# An antibody Fv against a Solirubrobacter universal stress protein

The starting design is an antibody Fv whose heavy chain (HC) and light chain (LC) sit along a helix of the target, a universal stress protein from Solirubrobacter, and reach onto a neighbouring strand. All structures and binding effects described here come from computer prediction, with no laboratory measurement behind them.

Target sequence: MNAIVIGTDGSPGAEAAIQKVLELVRGTGATVHLVCAYPGRSALERIGMTGKSDPVDLRGVAHDVVSRDEHRFDDAGLKVEKHVRAGDPAHTILDVADEQHADLIVVGAGGTPGHRRLMLGGVAGKLAHNAQTSLLIVHPS

Starting design: VH: DVQLQESGPSLVKPSQTLSLTCSVTGDSDDDSYISWIRKFPGNRLEYMGYVYGAGKTRYNPSLKSRISITRDTSKNQYYLDLNSVTTEDTATYYCANWRLDYWGQGTLVTVSA VL: DIVLTQSPATLSVTPGNSVSLSCRASQSVGDNLHWYQQKSHESPRLLIKYADEKDSGIPSRFRGRGRGTRFRLSINSVETEDFGMYFCQQSHSKGYTFGGGTKLEIK

Predicted structure:
């Protein structure tokens, strides 16, 4: 196993996905590719998310997410590469997996605690329908 | 805004340990990440390593056998120790936050007999 | 390690003219490339983060562009305070590295 892609967004599901990867690949020499997508400016403008007094720097937030997640691998001795892109999360994860010739894609099941509509219909569901790479969906414990 | 300041000796003899302190003041939304960087007399910059969280570290492999970066959370101070120095370790040493957007003023350390 | 190659090593320019500095990475770093300015007797100053985003308080004459392995820093209408060293730095993976620098000097 040479390359693993992890979709991350700083959520409990992403935390579970990272922990599972740490358990599965310690000592394998694999490269871990952390992927976080953020909505582009035009997407935010179309839905009115650019508030007048509270500008949201989602690109900066996405970079902070992958950089903090990177530290989770410090003790494991794995090579970690960070990928932050504007776009749809599932498409971004698939693009990185293809570019890096990933052996496995890992994502959390999604959903925040208390959000009862979160099923395999979001990122995990899109990946299950479209991935040509092995996919691991991790549930928070 | 965060402010960082390096302190320590400006002259160290070969084979001794170079020891520097980074004092951090001000507010930061970043936790306890501090990096050390040095600039050699040829204007070459080298990232040395960092300390984070409860004391987790990552070091430049070229320095791994000689470097130690530690912290004292009660004093908000961070320490660089570089063992067995030679004249090639003469450089200006900086501490910085993890994004490298706040840097100390730097301290020149000369390694000479 | 990811090697960053900056060119030219020295760039002489008359104030008021525009320049472009180059940084090339030995492998793709996505947008994880940053630009720093260092004037004599000063600490490095972050100019551009993530390839193209100016840091707070950076004059509009500075502009970054690029992605992957090729990056440029442009300075439109160089001012006398702009002379000094310019470094690129990658944060794509652990083992952060700096380029060798470009010295911007008066012609």
């Amino acid at each position: 196993m040479n390359a693993i892609v992890i979709g991350t967004d700083g959520s409990p599901g992403a935390e579970a996905a990272i922990q599972k990867v740490l358990e599965l690949v310690r000592g394998t020499g694999a490269t871990v590719h952390l992927v976080c997508a953020y909505p582009g400016r035009s997407a935010l403008e179309r839905i009115g998310m650019t508030g007048k007094s509270d500008p949201v720097d989602l690109r900066g937030v996405a970079h902070d997410v992958v950089s903090r997640d990177e530290h989770r691998f410090d003790d494991a001795g794995l090579k970690v590469e960070k990928h932050v892109r504007a776009g749809d999360p599932a498409h971004t994860i698939l693009d990185v997996a293809d570019e890096q010739h990933a052996d496995l894609i890992v994502v959390g099941a999604g959903g925040t605690p208390g959000h009862r509509r979160l099923m395999l219909g979001g990122v995990a569901g899109k990946l299950a329908h479209n991935a040509q790479t092995s996919l691991l969906i991790v549930h928070p414990s | 805004d965060v402010q960082l300041q390096e302190s320590g000796p400006s002259l160290v003899k070969p084979s001794q340990t170079l020891s520097l302190t980074c004092s951090v003041t001000g507010d930061s939304d970043d936790d306890s990440y501090i990096s050390w960087i040095r600039k050699f007399p040829g204007n070459r910059l080298e990232y040395m390593g960092y300390v984070y969280g409860a004391g987790k570290t990552r070091y430049n492999p070229s320095l791994k056998s000689r470097i130690s970066i530690t912290r004292d959370t009660s004093k908000n101070q961070y320490y660089l120790d570089l063992n067995s120095v030679t004249t090639e370790d003469t450089a200006t040493y900086y501490c910085a936050n993890w994004r490298l957007d706040y840097w100390g003023q730097g301290t020149l350390v000369t390694v000479s007999a | 390690d990811i090697v960053l190659t900056q060119s030219p090593a020295t760039l002489s320019v008359t104030p008021g003219n525009s320049v472009s500095l180059s940084c090339r990475a030995s492998q793709s770093v996505g947008d994880n490339l940053h630009w720093y300015q260092q004037k004599s007797h000063e600490s490095p100053r972050l100019l551009i983060k993530y390839a193209d985003e100016k840091d707070s308080g950076i004059p509009s004459r500075f502009r970054g562009r690029g992605r992957g392995t090729r990056f440029r820093l442009s300075i439109n209408s160089v001012e006398t305070e702009d002379f000094g060293m310019y470094f690129c730095q990658q944060s794509h993976s652990k083992g952060y590295t700096f380029g060798g620098g470009t010295k911007l000097e008066i012609k």

Numbering runs sequentially along each chain. Binder residues carry HC or LC, and unlabelled residues are the target's. The LC covers R59 and H63 on the helix and E81 and K82 on the strand, while the HC covers D64, S67, R68 and H71. Each variant is compared with the template, the best design up to that point.

## The interface edge and the helix face

Q: What does LC Q27H do in CDR-L1?

A: It is predicted to be harmless. The glutamine only grazes E81, and the histidine makes no lasting contact, so little seems to be at stake. The template stays.

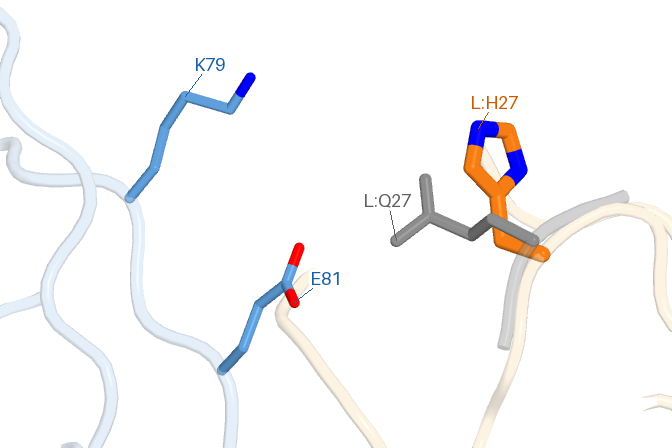
LC Q27H near K79 and E81, with the old side chain in gray, the new one in orange and target residues in blue. Here and below, any dashes link polar atoms that lie close in one sampled model; a bond that most other predictions lack is treated as absent in the text.

Q: How does HC W98T fare in CDR-H3?

A: The prediction is that it is very harmful. Tryptophan lays a broad ring against D64 and S67, a surface that threonine is probably too small to cover. The variant has no reliable docked pose and is dropped.

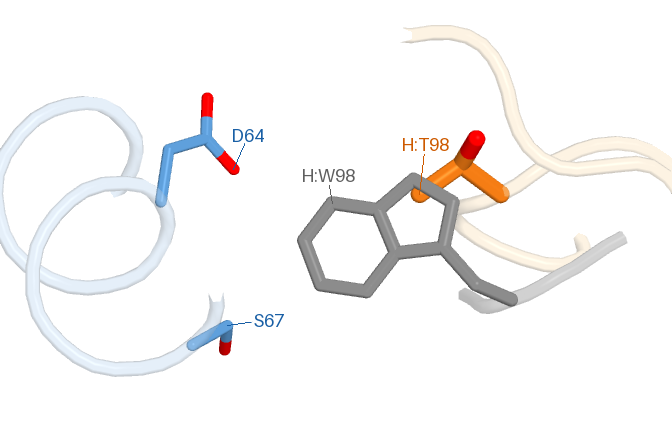
HC W98T beside D64 and S67.

Q: What about LC Y50P in CDR-L2?

A: This is predicted to be severely harmful. The tyrosine rests against H63, and its backbone hydrogen-bonds to R59. Proline removes the aromatic ring and constrains the backbone, and either change could explain why no convincing complex emerges. Tyrosine stays.

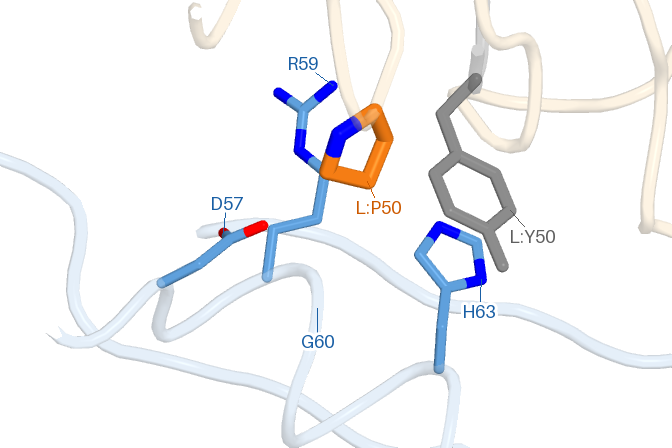
LC Y50P among D57, R59, G60 and H63.

## The light chain around R59

Q: What happens with LC D31H in CDR-L1?

A: A strongly harmful effect is predicted. The aspartate forms a salt bridge with R59 and a hydrogen bond with H63. Histidine offers no negative charge for the arginine, a likely reason the variant cannot be placed with confidence. It is set aside.

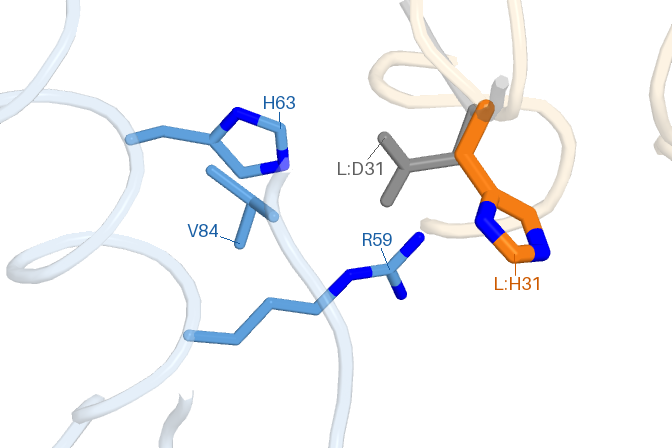
LC D31H near R59, H63 and V84, with the variant laid onto the template's pose.

Q: And LC D52N, in CDR-L2?

A: It too is predicted to be very harmful. This aspartate also pairs with R59, and the asparagine variant has no dependable pose. Since the two side chains are almost the same shape, the missing charge is the probable cause. The template is unchanged.

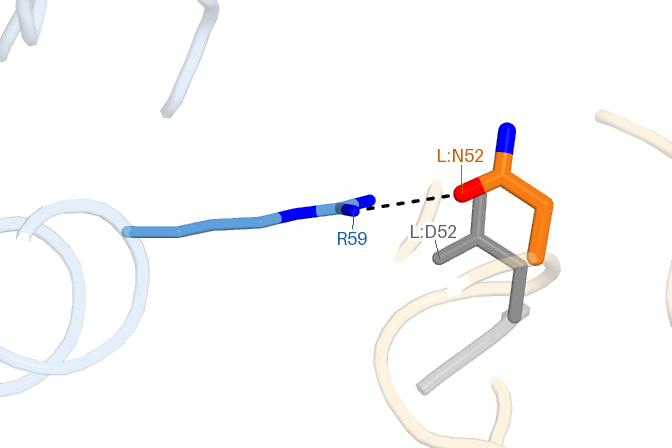
LC D52N beside R59.

Q: What does LC D52E do at the same position?

A: Glutamate is predicted to be highly harmful as well. It keeps the charge that serves R59, yet again no trustworthy pose results. The extra methylene may misplace the carboxylate, which suggests that length matters along with charge. Aspartate stays.

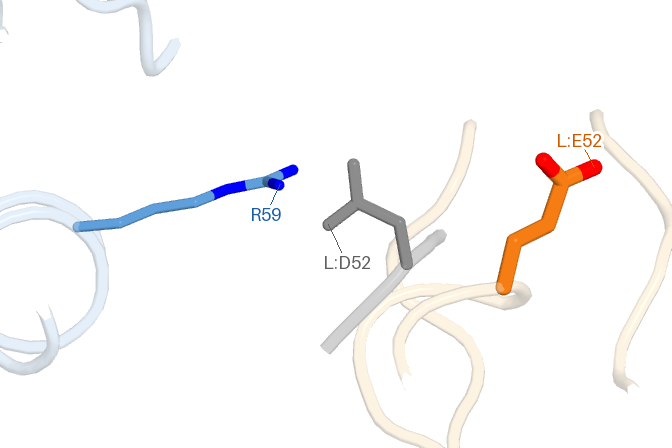
LC D52E beside R59.

## The two ends of the helix and the adjoining strand

Q: How does LC K94R fare in CDR-L3?

A: It is predicted to be helpful. Lysine forms salt bridges with E70 and D74 and hydrogen-bonds to H71. Arginine lies against those same acids and hydrogen-bonds to the L78 backbone, while LC Y96 gains a hydrogen bond to E70. The broad guanidinium group plausibly suits a site rich in acids and backbone oxygens. This variant becomes the template.

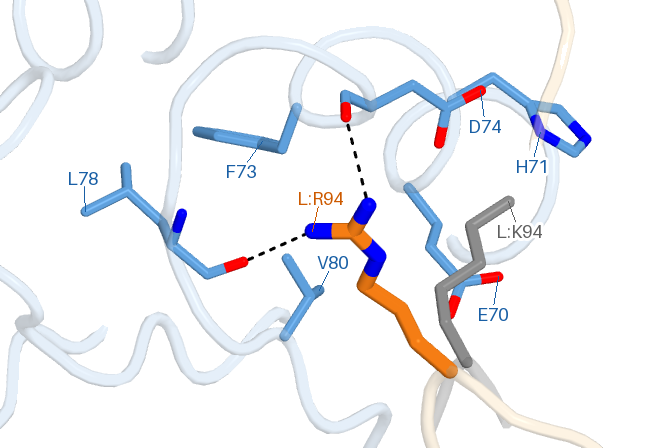
LC K94R among E70, H71, F73, D74, L78 and V80.

Q: What follows from LC E53I in CDR-L2?

A: The mutation is predicted to be helpful. Glutamate holds a negative charge close to D57, whereas isoleucine nestles against V56 and R59, so the gain probably combines relief from repulsion with nonpolar contact.

Elsewhere, HC W98 settles against D64, LC D31 against H63 and LC Y50 against G60. On the strand, LC N32 loses its hydrogen bond to the K82 backbone, and LC H92 lets go of E81. The mutation is carried forward.

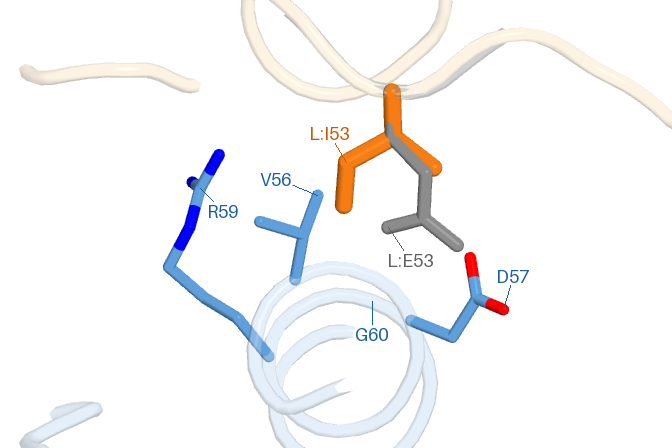
LC E53I near V56, D57, R59 and G60, with the old binder laid onto the new pose.

Q: What does LC H92K change in CDR-L3?

A: It is predicted to be harmless, with no real gain. Histidine and lysine alike only brush K82. HC K56 comes near the like-charged R26, apparently at little cost. The template keeps histidine.

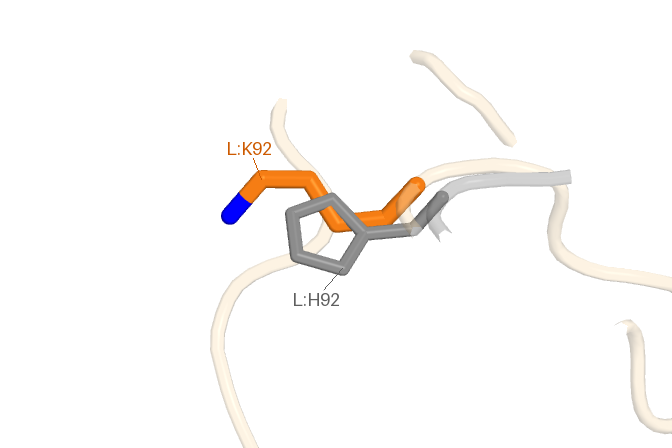
LC H92K, with no target residue close enough to be drawn.

Q: What about HC Y52L in CDR-H2?

A: The predicted effect is neutral. Tyrosine hydrogen-bonds to the H71 backbone, while leucine scarcely reaches that residue. HC D29 gains a salt bridge with R68, HC K56 approaches R26, and LC Y50 leaves G60. These shifts may cancel, or the hydrogen bond may count for little. The template stays.

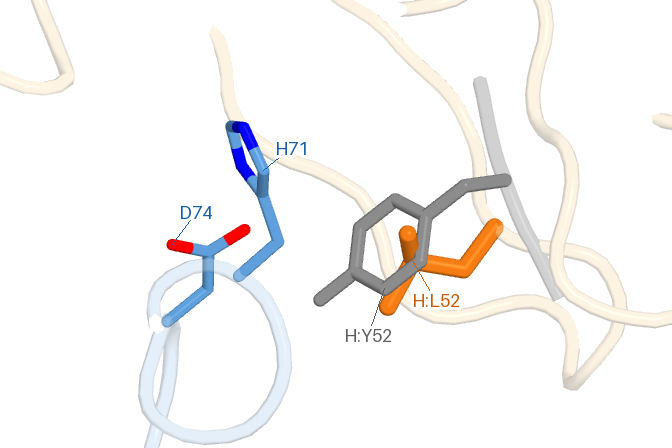
HC Y52L near H71 and D74.

Q: Back in CDR-L3, what does LC R94I do?

A: Isoleucine is predicted to be very harmful. In the current template, arginine forms salt bridges with E70 and D74. Isoleucine still touches both but cannot balance their charge, which suggests that filling the space is not enough. HC W98 also loses contact with D64 and R68, and LC Y50 with G60, although HC K56 meets D75. Arginine is retained.

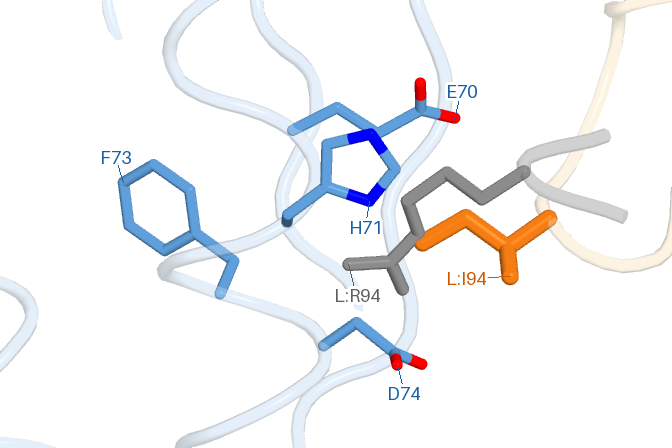
LC R94I among E70, H71, F73 and D74.

Q: How does LC I53Y fare in CDR-L2?

A: It is predicted to be harmful. Isoleucine fits against V56 and R59, but tyrosine only skims D57 and R59, perhaps because its long, flat ring suits the spot poorly. LC N32 and LC H92 regain their hydrogen bonds to the strand, but LC D31 and LC Y50 lose helix contacts, and LC R67 nears the like-charged R85. Isoleucine stays.

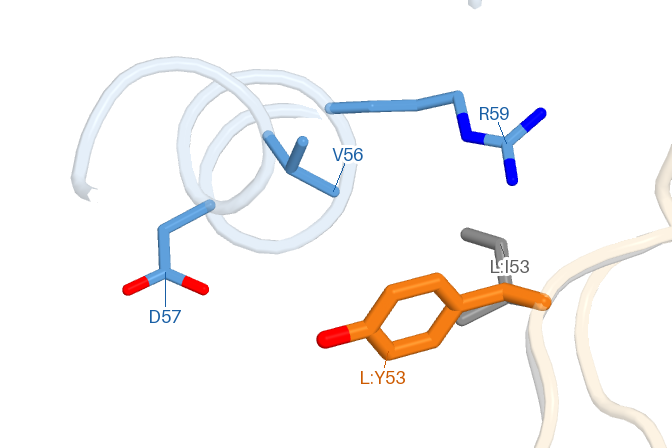
LC I53Y near V56, D57 and R59, with the old binder laid onto the new pose.

## The CDR1 loops and the middle of the helix

Q: What is the effect of HC D31G in CDR-H1?

A: This one is predicted to be harmless. Neither aspartate nor glycine stays in contact with the target, which probably explains the indifference. The template is unchanged.

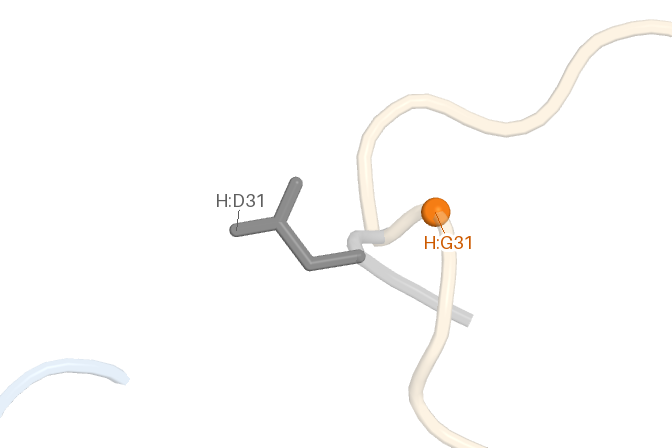
HC D31G, with no target residue near enough to be drawn.

Q: What happens with LC N32F in CDR-L1?

A: Phenylalanine is predicted to be helpful. By now the asparagine makes only a glancing contact with H63. The ring sits against H63, V66 and K82, spanning helix and strand, and likely buries surface that the small polar side chain leaves uncovered. This variant becomes the template.

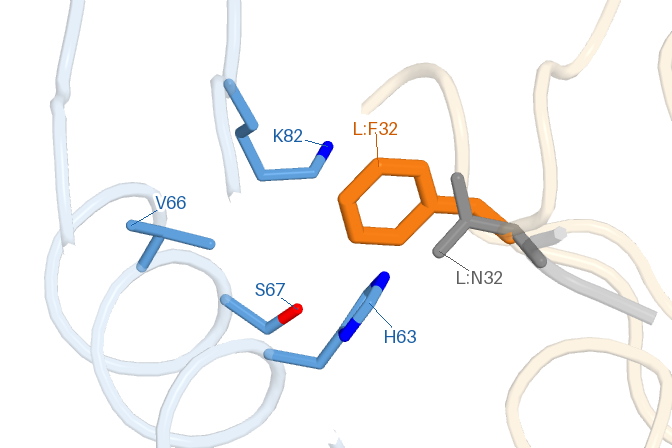
LC N32F among H63, V66, S67 and K82.

Q: What does HC R99Y do in CDR-H3?

A: The prediction is a severely harmful change. Arginine forms a salt bridge with D64, whereas tyrosine merely leans on it, so the lost charge is the likely cause. HC W98 also slips off D64, and LC Y96 loses a hydrogen bond to H71, though HC Y52 gains one to D74. The variant is dropped.

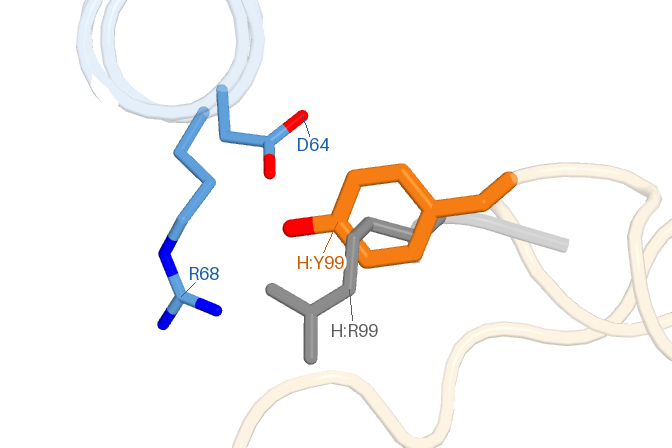
HC R99Y near D64 and R68.

Q: What about LC D31E in CDR-L1?

A: It is predicted to be harmless. Glutamate keeps the salt bridge with R59 and the hydrogen bond with H63, giving up only the snug fit against H63. Unlike LC D52, this position seems to accept an acid of either length. With nothing gained, aspartate stays.

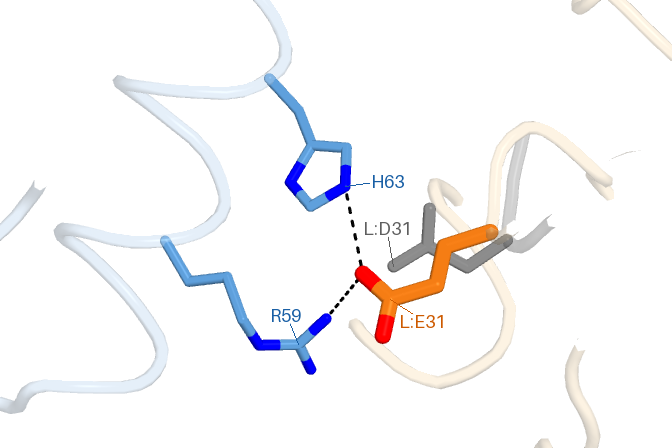
LC D31E beside R59 and H63.

Q: How does HC R99K fare in CDR-H3?

A: Lysine is predicted to be neutral. It preserves the salt bridge with D64, and HC Y52 picks up contact with D74. Set beside the tyrosine variant, this points to positive charge as the requirement. The template keeps arginine.

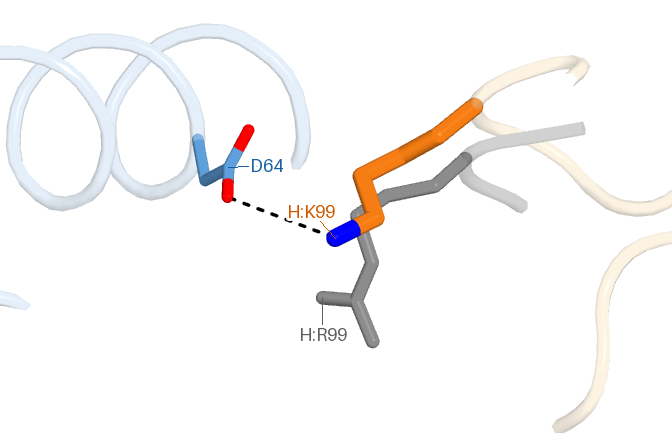
HC R99K beside D64.

## The whole interface

The best design is LC K94R+E53I+N32F, with the HC unchanged. It is predicted to bind far better than the starting design, and its interface is modelled with confidence.

Final design: VH: DVQLQESGPSLVKPSQTLSLTCSVTGDSDDDSYISWIRKFPGNRLEYMGYVYGAGKTRYNPSLKSRISITRDTSKNQYYLDLNSVTTEDTATYYCANWRLDYWGQGTLVTVSA VL: DIVLTQSPATLSVTPGNSVSLSCRASQSVGDFLHWYQQKSHESPRLLIKYADIKDSGIPSRFRGRGRGTRFRLSINSVETEDFGMYFCQQSHSRGYTFGGGTKLEIK

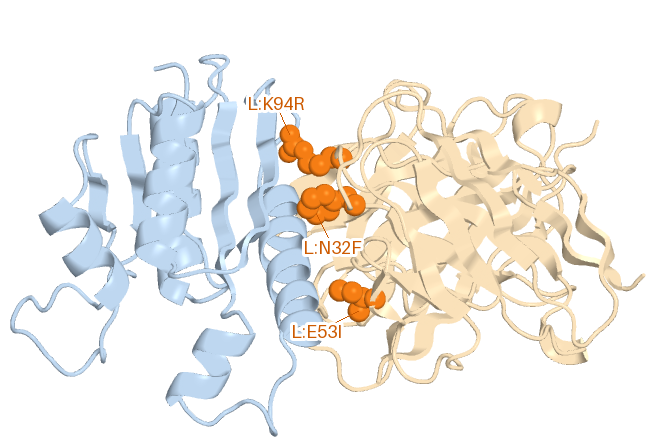
The final complex, with the target in pale blue, the binder in pale orange and the side chains that differ from the start as orange spheres.

What does this target want from a binder? The predictions favor matched charges along the helix. R59 calls for acids: aspartate or glutamate at LC 31, and specifically aspartate at LC 52. D64 calls for arginine or lysine at HC 99. Near E70 and D74, LC 94 does best with arginine, ahead of lysine, although its exact partners vary between models. In the final complex it hydrogen-bonds to the backbone of E70 and F73.

Alongside these charges, the predictions favor close-fitting rings and nonpolar groups: HC W98 over D64, S67 and R68, LC Y50 against H63, LC F32 between H63, V66 and K82, and LC I53 against V56 and R59. LC 27, LC 92, HC 31 and HC 52 each tolerate the one substitution tried.

The changes predicted to cost most are removing a paired charge, lengthening LC D52, shrinking HC W98 and putting proline at LC 50. At LC 53, the predictions also argue against both an acid close to D57 and a bulky tyrosine.